Side-chain replacements in a nanobody against a TubC docking domain

The target is a TubC N-terminal docking domain-containing protein from Methylovulum.

Target sequence: MGALSKIQTAGFTINLIGDSFEVTPASALTDGQRVFLKSHKAEIIAELRAEQATNDADTFDDRHHCHECRNLINGRCITQRFRPVDDIPRRCADYVGRVRS

Starting nanobody, numbered sequentially along the chain: QVQLVESGGGLVQAGGSLRLSCAASGYIDSDYFLGWYRQAPGKERELVAGIPLSTSTPYYADSVKGRFTISRDNAKNTVYLQMNSLKPEDTAVYYCAAEEPFRPNGLYWGQGTQVTVSS

Backbone model:
């Protein structure tokens, strides 16, 4: 597993900041962890940039419009049991996207 | 499981030299960081020198740069700290540590070896 996965699995948050990164909470880092971050800096930045590029290509927003959901049948959502009359994006655990061809 | 045993401490005059050894037993792979820490009476334990096994690029605290050298014998699972130009402020208990960074319970300590530098 890569360096980024080890850091995240240990419960730290790591984000790109300019041409570097920031680890939170920094106060919880051991000296060995700090040296590891310095020694693997380029690898970590490359992994973060690759992750961001993948996320940008896949989605810009984790909310979805109900009219794009397969569970909207004849104007009624069959899983949430309501009729969405507005077109606002929502976070929905039952969302299933329609296939576009 | 990793066990660490330090040796080589003692009493030395200012300007003198000592070489500390840390023998490691158990499994250590390339993900480990090996380091020397020290703790003077009434002070917090501090990293003095360390070496990540993945890069082999040593780290040194500013207070010891140019005077101390960390090295490693891969065949013997042994880490050394060569201490030159010793000063009274280097007086402390020196601990060897082995860490698998970002792993739960991945940090192991030796029992420590006393270094005393007289003026």
């Amino acid at each position: 597993m890569g360096a980024l996965s080890k850091i995240q699995t240990a419960g730290f948050t790591i984000n790109l900041i300019g041409d570097s990164f920031e680890v939170t909470p920094a106060s919880a880092l051991t000296d060995g962890q700090r040296v590891f971050l310095k020694s693997h800096k380029a690898e970590i930045i490359a992994e973060l940039r690759a992750e961001q590029a993948t996320n940008d290509a896949d989605t810009f927003d984790d909310r979805h419009h109900c009219h794009e959901c397969r569970n909207l049948i004849n104007g009624r959502c069959i899983t949430q049991r309501f009729r969405p009359v507005d077109d606002i994006p929502r976070r929905c655990a039952d969302y299933v996207g329609r296939v576009r061809s | 499981q990793v066990q660490l045993v330090e040796s080589g401490g003692g009493l030395v005059q200012a300007g003198g030299s000592l070489r500390l050894s840390c023998a490691a037993s158990g499994y250590i792979d390339s993900d480990y960081f090996l380091g020397w820490y020290r703790q003077a009476p009434g002070k917090e334990r501090e990293l003095v020198a360390g070496i990540p096994l993945s890069t082999s690029t040593p780290y040194y605290a500013d207070s010891v740069k140019g005077r101390f050298t960390i090295s490693r014998d891969n065949a013997k699972n042994t880490v050394y700290l060569q201490m030159n130009s010793l000063k009274p402020e280097d007086t402390a208990v020196y601990y060897c540590a082995a860490e698998e960074p970002f792993r739960p319970n991945g940090l192991y300590w030796g029992q420590g070896t006393q270094v005393t530098v007289s003026s």

All structures and outcomes here come from a structural model and, however plausible, have not been checked by experiment.

Step 1 applies S54D+T57K to the starting nanobody, and the prediction is essentially unchanged from the template, the best design so far. Both positions lie in CDR2. S54 only grazes the target's H40, whereas D54 accepts a hydrogen bond from it. Neither T57 nor K57 keeps in touch with the target. The new bond brings no evident gain in this pairing, and the template stays.

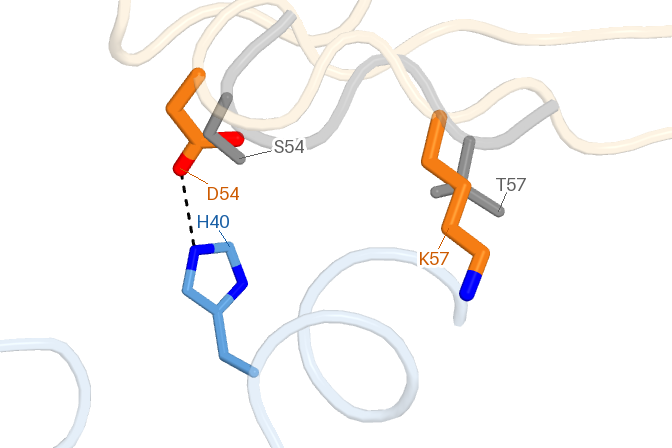
S54D+T57K near target H40, with old side chains in gray, new ones in orange and target residues in blue. These views use one predicted model apiece and draw its polar contacts as dashes; some don't hold up in repeat predictions, and the text doesn't count them.

Step 2, D31P+F102Y, ranks far lower, and the model cannot place the variant reliably. In the template, CDR1 residue D31 forms a salt bridge with target K6, while F102 in CDR3 nestles among target K6, I7, A10, F12, L29, Q33, F36 and L37. Proline removes the charge, and tyrosine brings a hydroxyl to a largely nonpolar site. Either could be responsible.

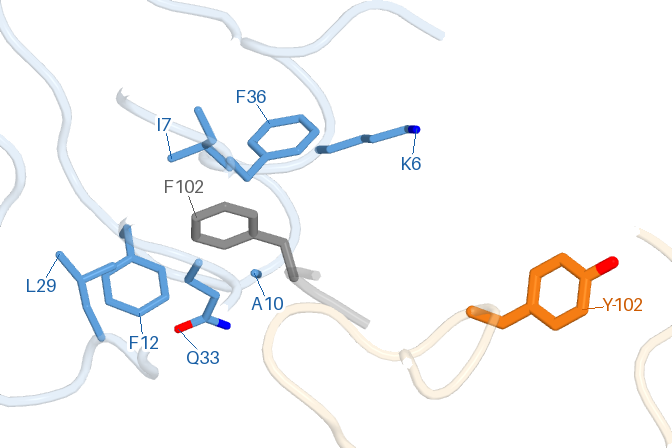
F102Y laid onto the template's pose, among target K6, I7, A10, F12, L29, Q33 and F36.

F33D+T55Q, in step 3, is predicted to impair binding severely. The binder's F33, in CDR1, normally rests against G32 and V35 on a target helix, and T55 in CDR2 just brushes target S39. No dependable complex emerges. A carboxylate is probably a poor substitute for a ring over this nonpolar patch, though T55Q may contribute.

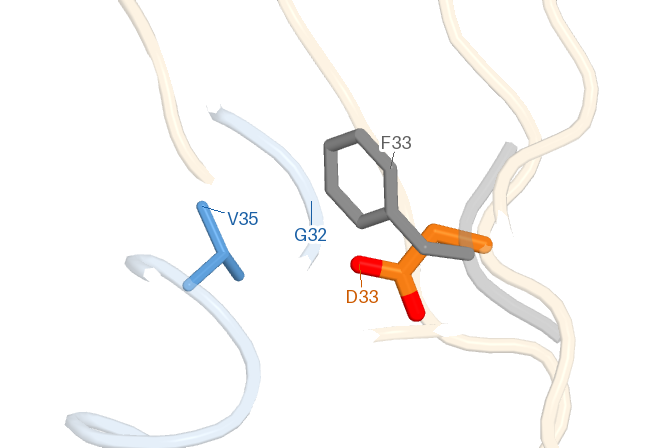
F33D laid onto the template's pose, beside target G32 and V35.

In step 4, F33Y+P101N falls far behind in the prediction and yields no settled pose. The template's F33 and its CDR3 residue P101 both cover target G32, with the proline also meeting Q33 and F36. Each replacement adds a polar group that may be costly to bury there, but their effects cannot be separated.

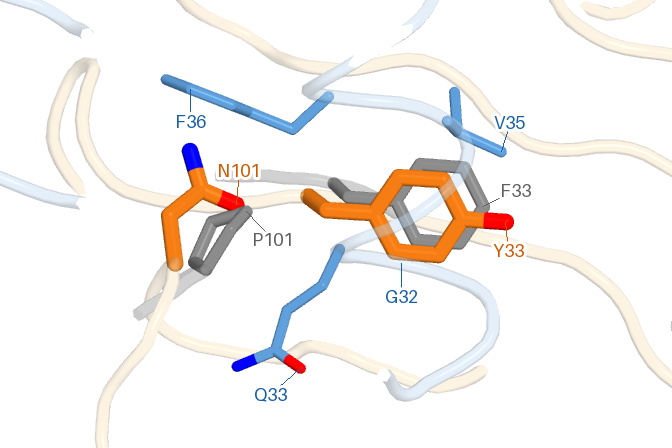
F33Y+P101N with target G32, Q33, V35 and F36.

Step 5 tries S54D+P101L, which outperforms the template in silico by a wide margin. L101 lies against target G32, Q33 and F36 as proline did, and adds a hydrogen bond from its backbone to Q33. Leucine has the backbone NH that proline lacks, yet remains nonpolar. D54 again bonds to target H40, which the binder's T55 now touches too. F102 gives up target F12, L29 and Q33 but retains K6, I7, A10 and F36.

Since S54D made no clear difference alongside T57K, leucine is the likelier source of the gain, although it is not tested alone. Both replacements enter the template.

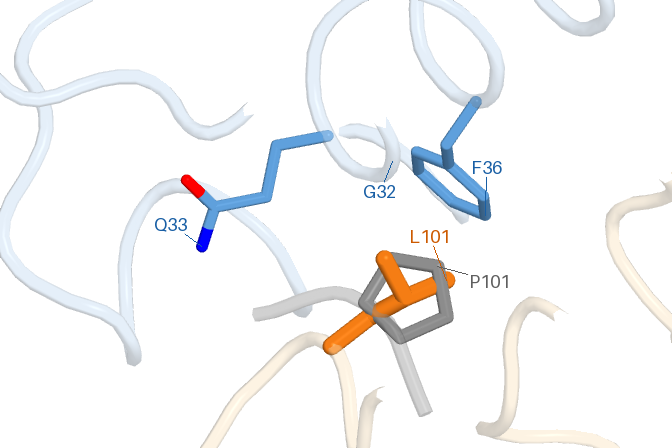
P101L against target G32, Q33 and F36.

With Y59F+L101D, step 6 ranks much lower than this new template, and the binding geometry is left uncertain. Y59 in CDR2 leans on target V35, and phenylalanine keeps its ring while dropping the hydroxyl. L101D is the more drastic change, since it puts a charge where leucine meets target G32 and F36, and so is the stronger suspect.

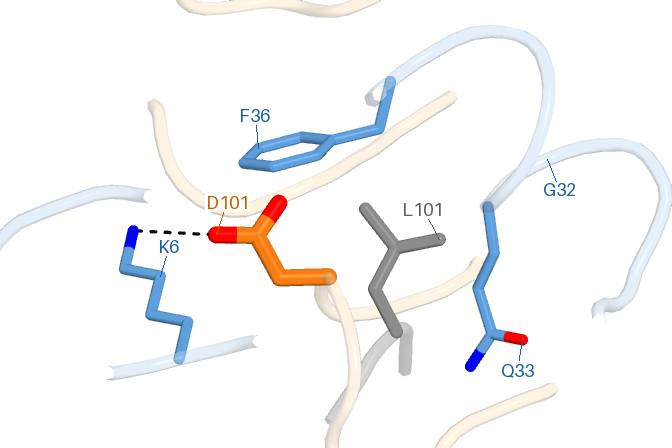
L101D with target K6, G32, Q33 and F36.

Step 7, L101K+F102L, underperforms heavily in silico. The model finds no convincing arrangement, so the new contacts are unknown. Lysine brings a positive charge to the spot beside target G32 and F36, while leucine offers less surface than F102 to target K6, I7, A10 and F36. Altering both neighbors may undermine the grip of CDR3 as a whole.

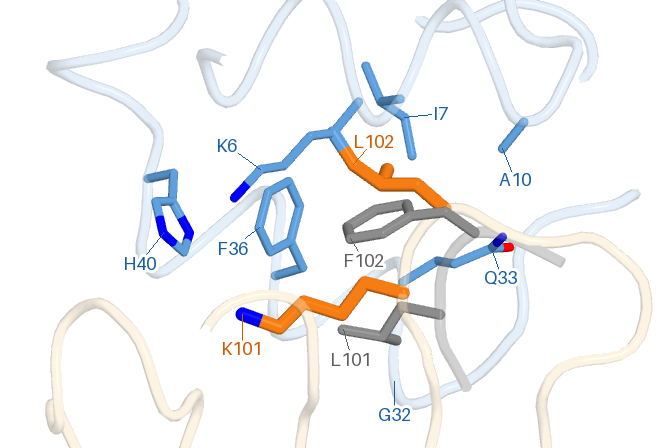
L101K+F102L with target K6, I7, A10, G32, Q33, F36 and H40.

A large drop in predicted binding follows D54E+L101D in step 8, again without a trustworthy pose. Glutamate preserves the charge of the residue that bonds to target H40 and only lengthens it. L101D has now accompanied a steep fall with different, fairly conservative partners, which suggests that aspartate cannot stand in for leucine against target F36.

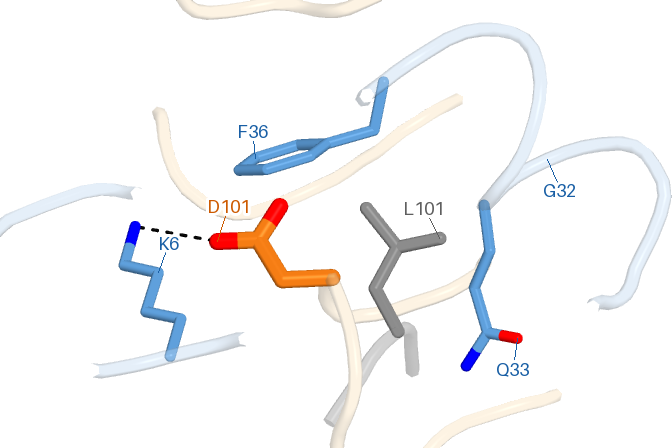
L101D shown beside target K6, G32, Q33 and F36.

Step 9 brings F33Q+E99T and comes out far behind. In the template, E99 in CDR3 touches and hydrogen-bonds to T30, in a target loop. Threonine may be too short to reach it, and glutamine trades the ring over target G32 and V35 for a polar amide. With no reliable structure, both explanations remain open.

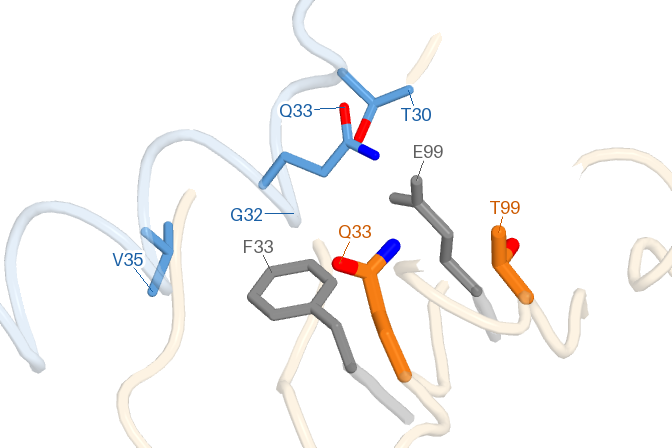
F33Q+E99T near target T30, G32, Q33 and V35.

T55D+F102L, step 10, ranks about level with the template and is not kept. D55 loses threonine's contact with target H40, and L102 holds only target K6, letting go of I7, A10 and F36. CDR2 may compensate, as S56 now touches and hydrogen-bonds to target H40 and P52 reaches target F36. An aromatic ring at 102 is thus dispensable in this setting, which points toward L101K as the main problem in step 7.

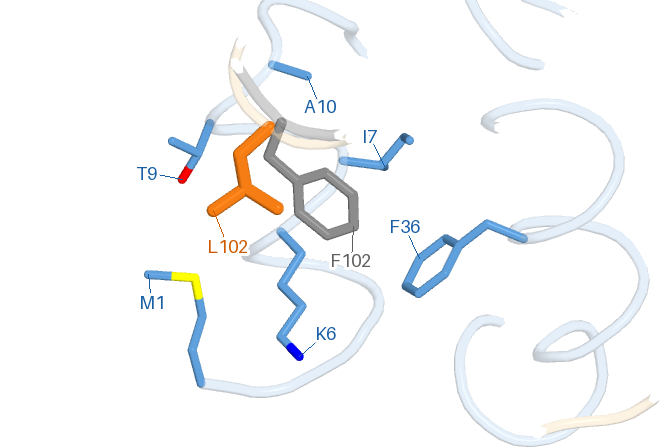
F102L with target M1, K6, I7, T9, A10 and F36.

For step 11, F33T+L101P, the prediction is much worse and the nanobody has no well-defined placement. Returning to proline removes the backbone NH that bonds to target Q33, and threonine has much less surface than phenylalanine to lay over target G32 and V35. The starting design does find a pose with P101, so F33T probably adds to the damage.

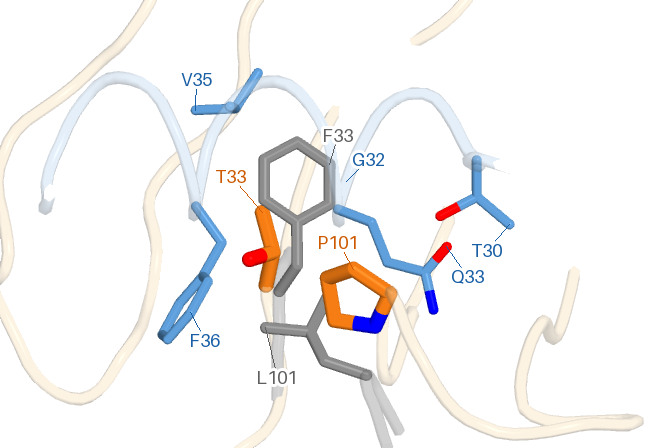
F33T+L101P laid onto the template's pose, by target T30, G32, Q33, V35 and F36.

Step 12, T55D+F102E, is predicted to impair binding sharply, leaving no credible complex. It differs from the level result of step 10 only in having glutamate instead of leucine at 102, so that difference accounts for the fall. Although target K6 is nearby, the surface formed by I7, A10 and F36 apparently accepts a hydrocarbon side chain much more readily than a carboxylate.

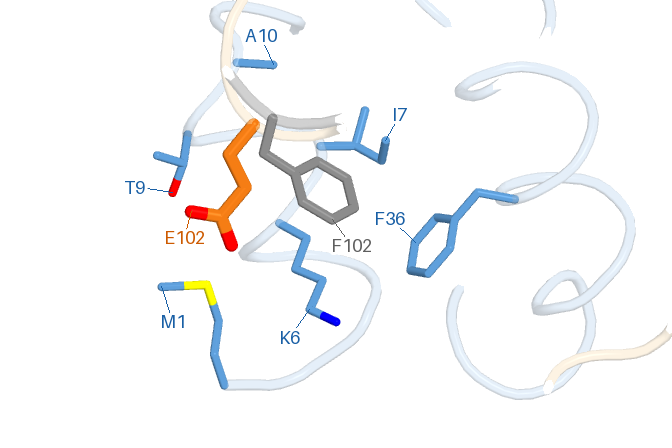
F102E with target M1, K6, I7, T9, A10 and F36.

D31G+F33L ranks lower in step 13. The binder's G31 loses the salt bridge and scarcely meets target K6, while L33 still covers target G32 and V35. Elsewhere, L101 loses its backbone bond to target Q33, T55 leaves target H40, and framework Y37 parts from the target's own D31. F102 regains target F12 and Q33, but that is not enough. The missing polar contacts could explain the decline, though neither replacement can be singled out.

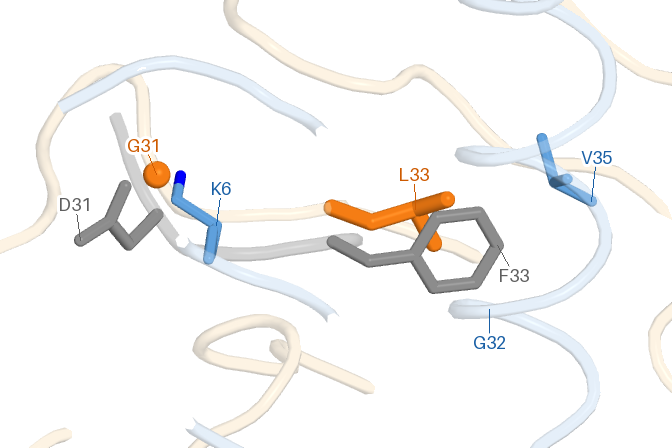
D31G+F33L beside target K6, G32 and V35.

In step 14, F33D+T55V underperforms by a wide margin, and its pose is unresolved. Valine is close in size to the threonine next to target H40, so it is a mild change. As in step 3, aspartate replaces the ring over target G32 and V35, and it is the more plausible cause.

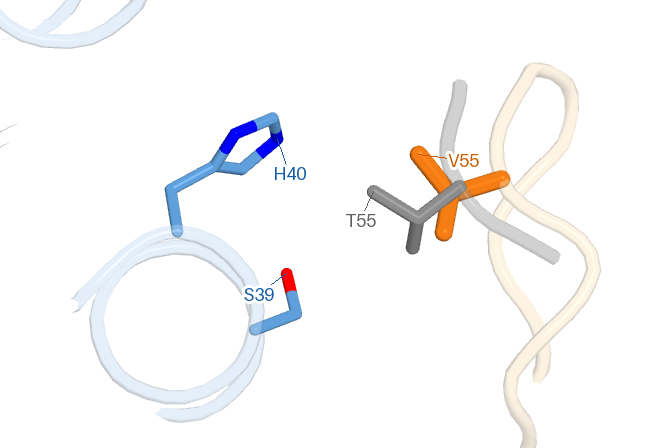
T55V laid onto the template's pose, near target S39 and H40.

Step 15, E99N+F102Q, comes out behind in the prediction. N99 preserves the contact and hydrogen bond with target T30. Q102 lies against target M1 and K6, away from I7, A10 and F36. The binder finds other contacts: P52 with target F36, P104 with target A10, and a salt bridge from D54 to target K6. These seem not to make up for withdrawing the phenyl ring.

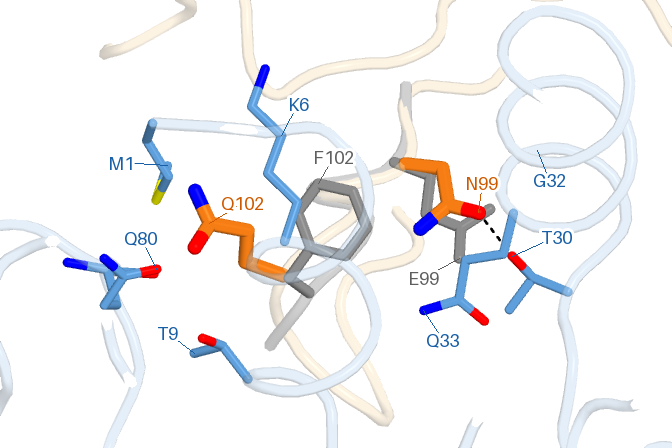
E99N+F102Q with the template laid onto the new pose, showing target M1, K6, T9, T30, G32, Q33 and Q80.

F33A+T55V, in step 16, also ranks lower, though it keeps a defined pose. A33 makes no lasting contact with the target, and V55 touches target H40 as threonine did. P52 gains target F36 and E99 bonds to the backbone of target G32, while framework L47 loses target D31. Only position 33 differs from step 14, so alanine is less harmful there than aspartate. Leaving the patch bare appears to cost less than putting a charge on it.

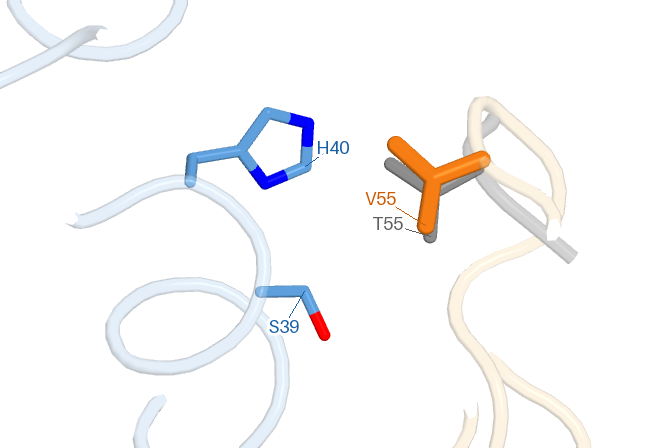
T55V beside target S39 and H40.

Step 17 introduces E99Q+F102S and lands far behind the template. Q99 keeps the bond to target T30 and also touches Q33. S102 meets target K6 and T9 and forms a backbone-to-backbone hydrogen bond with A10, but no longer covers I7 or F36. The backbone of the binder's S30 bonds to target K6 and P104 reaches target A10, while L101 slips off target G32. The added hydrogen bonds are probably poor compensation for the lost nonpolar contact.

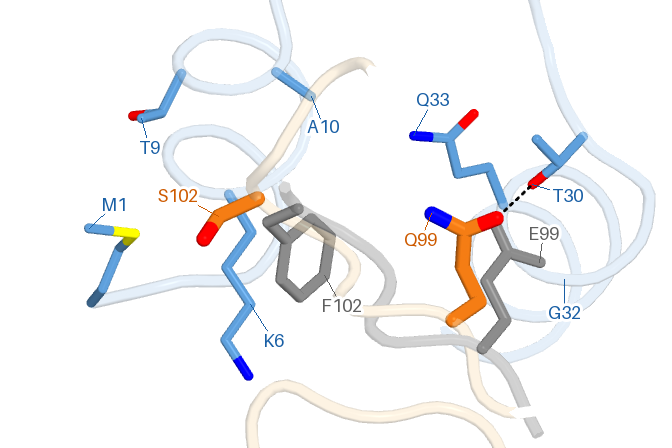
E99Q+F102S with target M1, K6, T9, A10, T30, G32 and Q33.

Step 18, T55V+N105G, is predicted to improve binding. V55 rests against target S39, where T55 lay against H40, and P52 picks up target F36. Position 105 in CDR3 has no stable target contact as either asparagine or glycine. Valine may seat CDR2 better on the helix, or glycine may ease the CDR3 conformation, but the contacts do not settle which matters. Both replacements are kept.

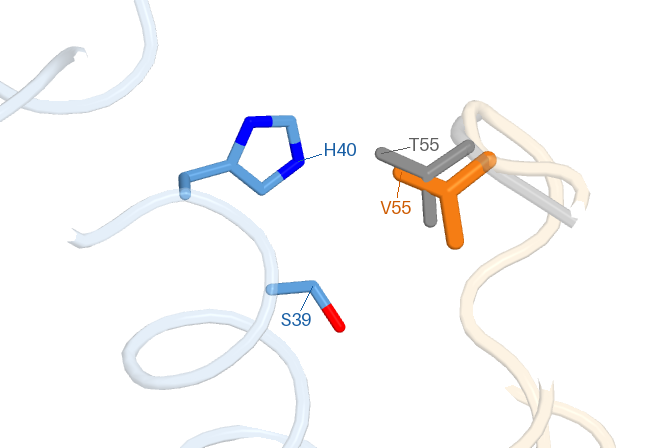
T55V with target S39 and H40.

This last template, carrying S54D+T55V+P101L+N105G, is the best design overall. It ranks far above the start, and its predicted interface is moderately confident.

Final sequence: QVQLVESGGGLVQAGGSLRLSCAASGYIDSDYFLGWYRQAPGKERELVAGIPLDVSTPYYADSVKGRFTISRDNAKNTVYLQMNSLKPEDTAVYYCAAEELFRPGGLYWGQGTQVTVSS

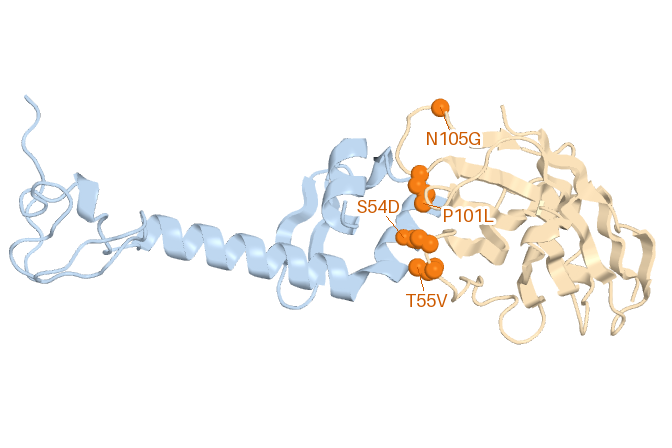
The whole final complex, with the target in pale blue, the binder in pale orange and side chains that differ from the start as orange spheres.

The predictions favor a binder that lays nonpolar side chains over the target's helices. Leucine is the preferred residue tried at 101, covering target G32, Q33 and F36 while its backbone bonds to Q33. Position 102 suits phenylalanine against target K6, I7, A10 and F36, with leucine tolerated alongside T55D. Phenylalanine at 33 covers target G32 and V35, and every variant that replaces it ranks lower, although each carries another replacement too. The binder's P52 and Y59 add further contact with target V35.

Around this core, the favored design pairs binder D31 with target K6, E99 with target T30, and D54 with target H40, while framework Y37 bonds to target D31 with L47 alongside. Amides at 99 can also reach T30, but appear only in lower-ranking variants. V55 and G105 are favored as a pair. The predictions argue most clearly against acidic side chains at 33, 101 and 102, and more tentatively against other polar residues there, a return to proline at 101, or giving up nonpolar coverage for extra hydrogen bonds.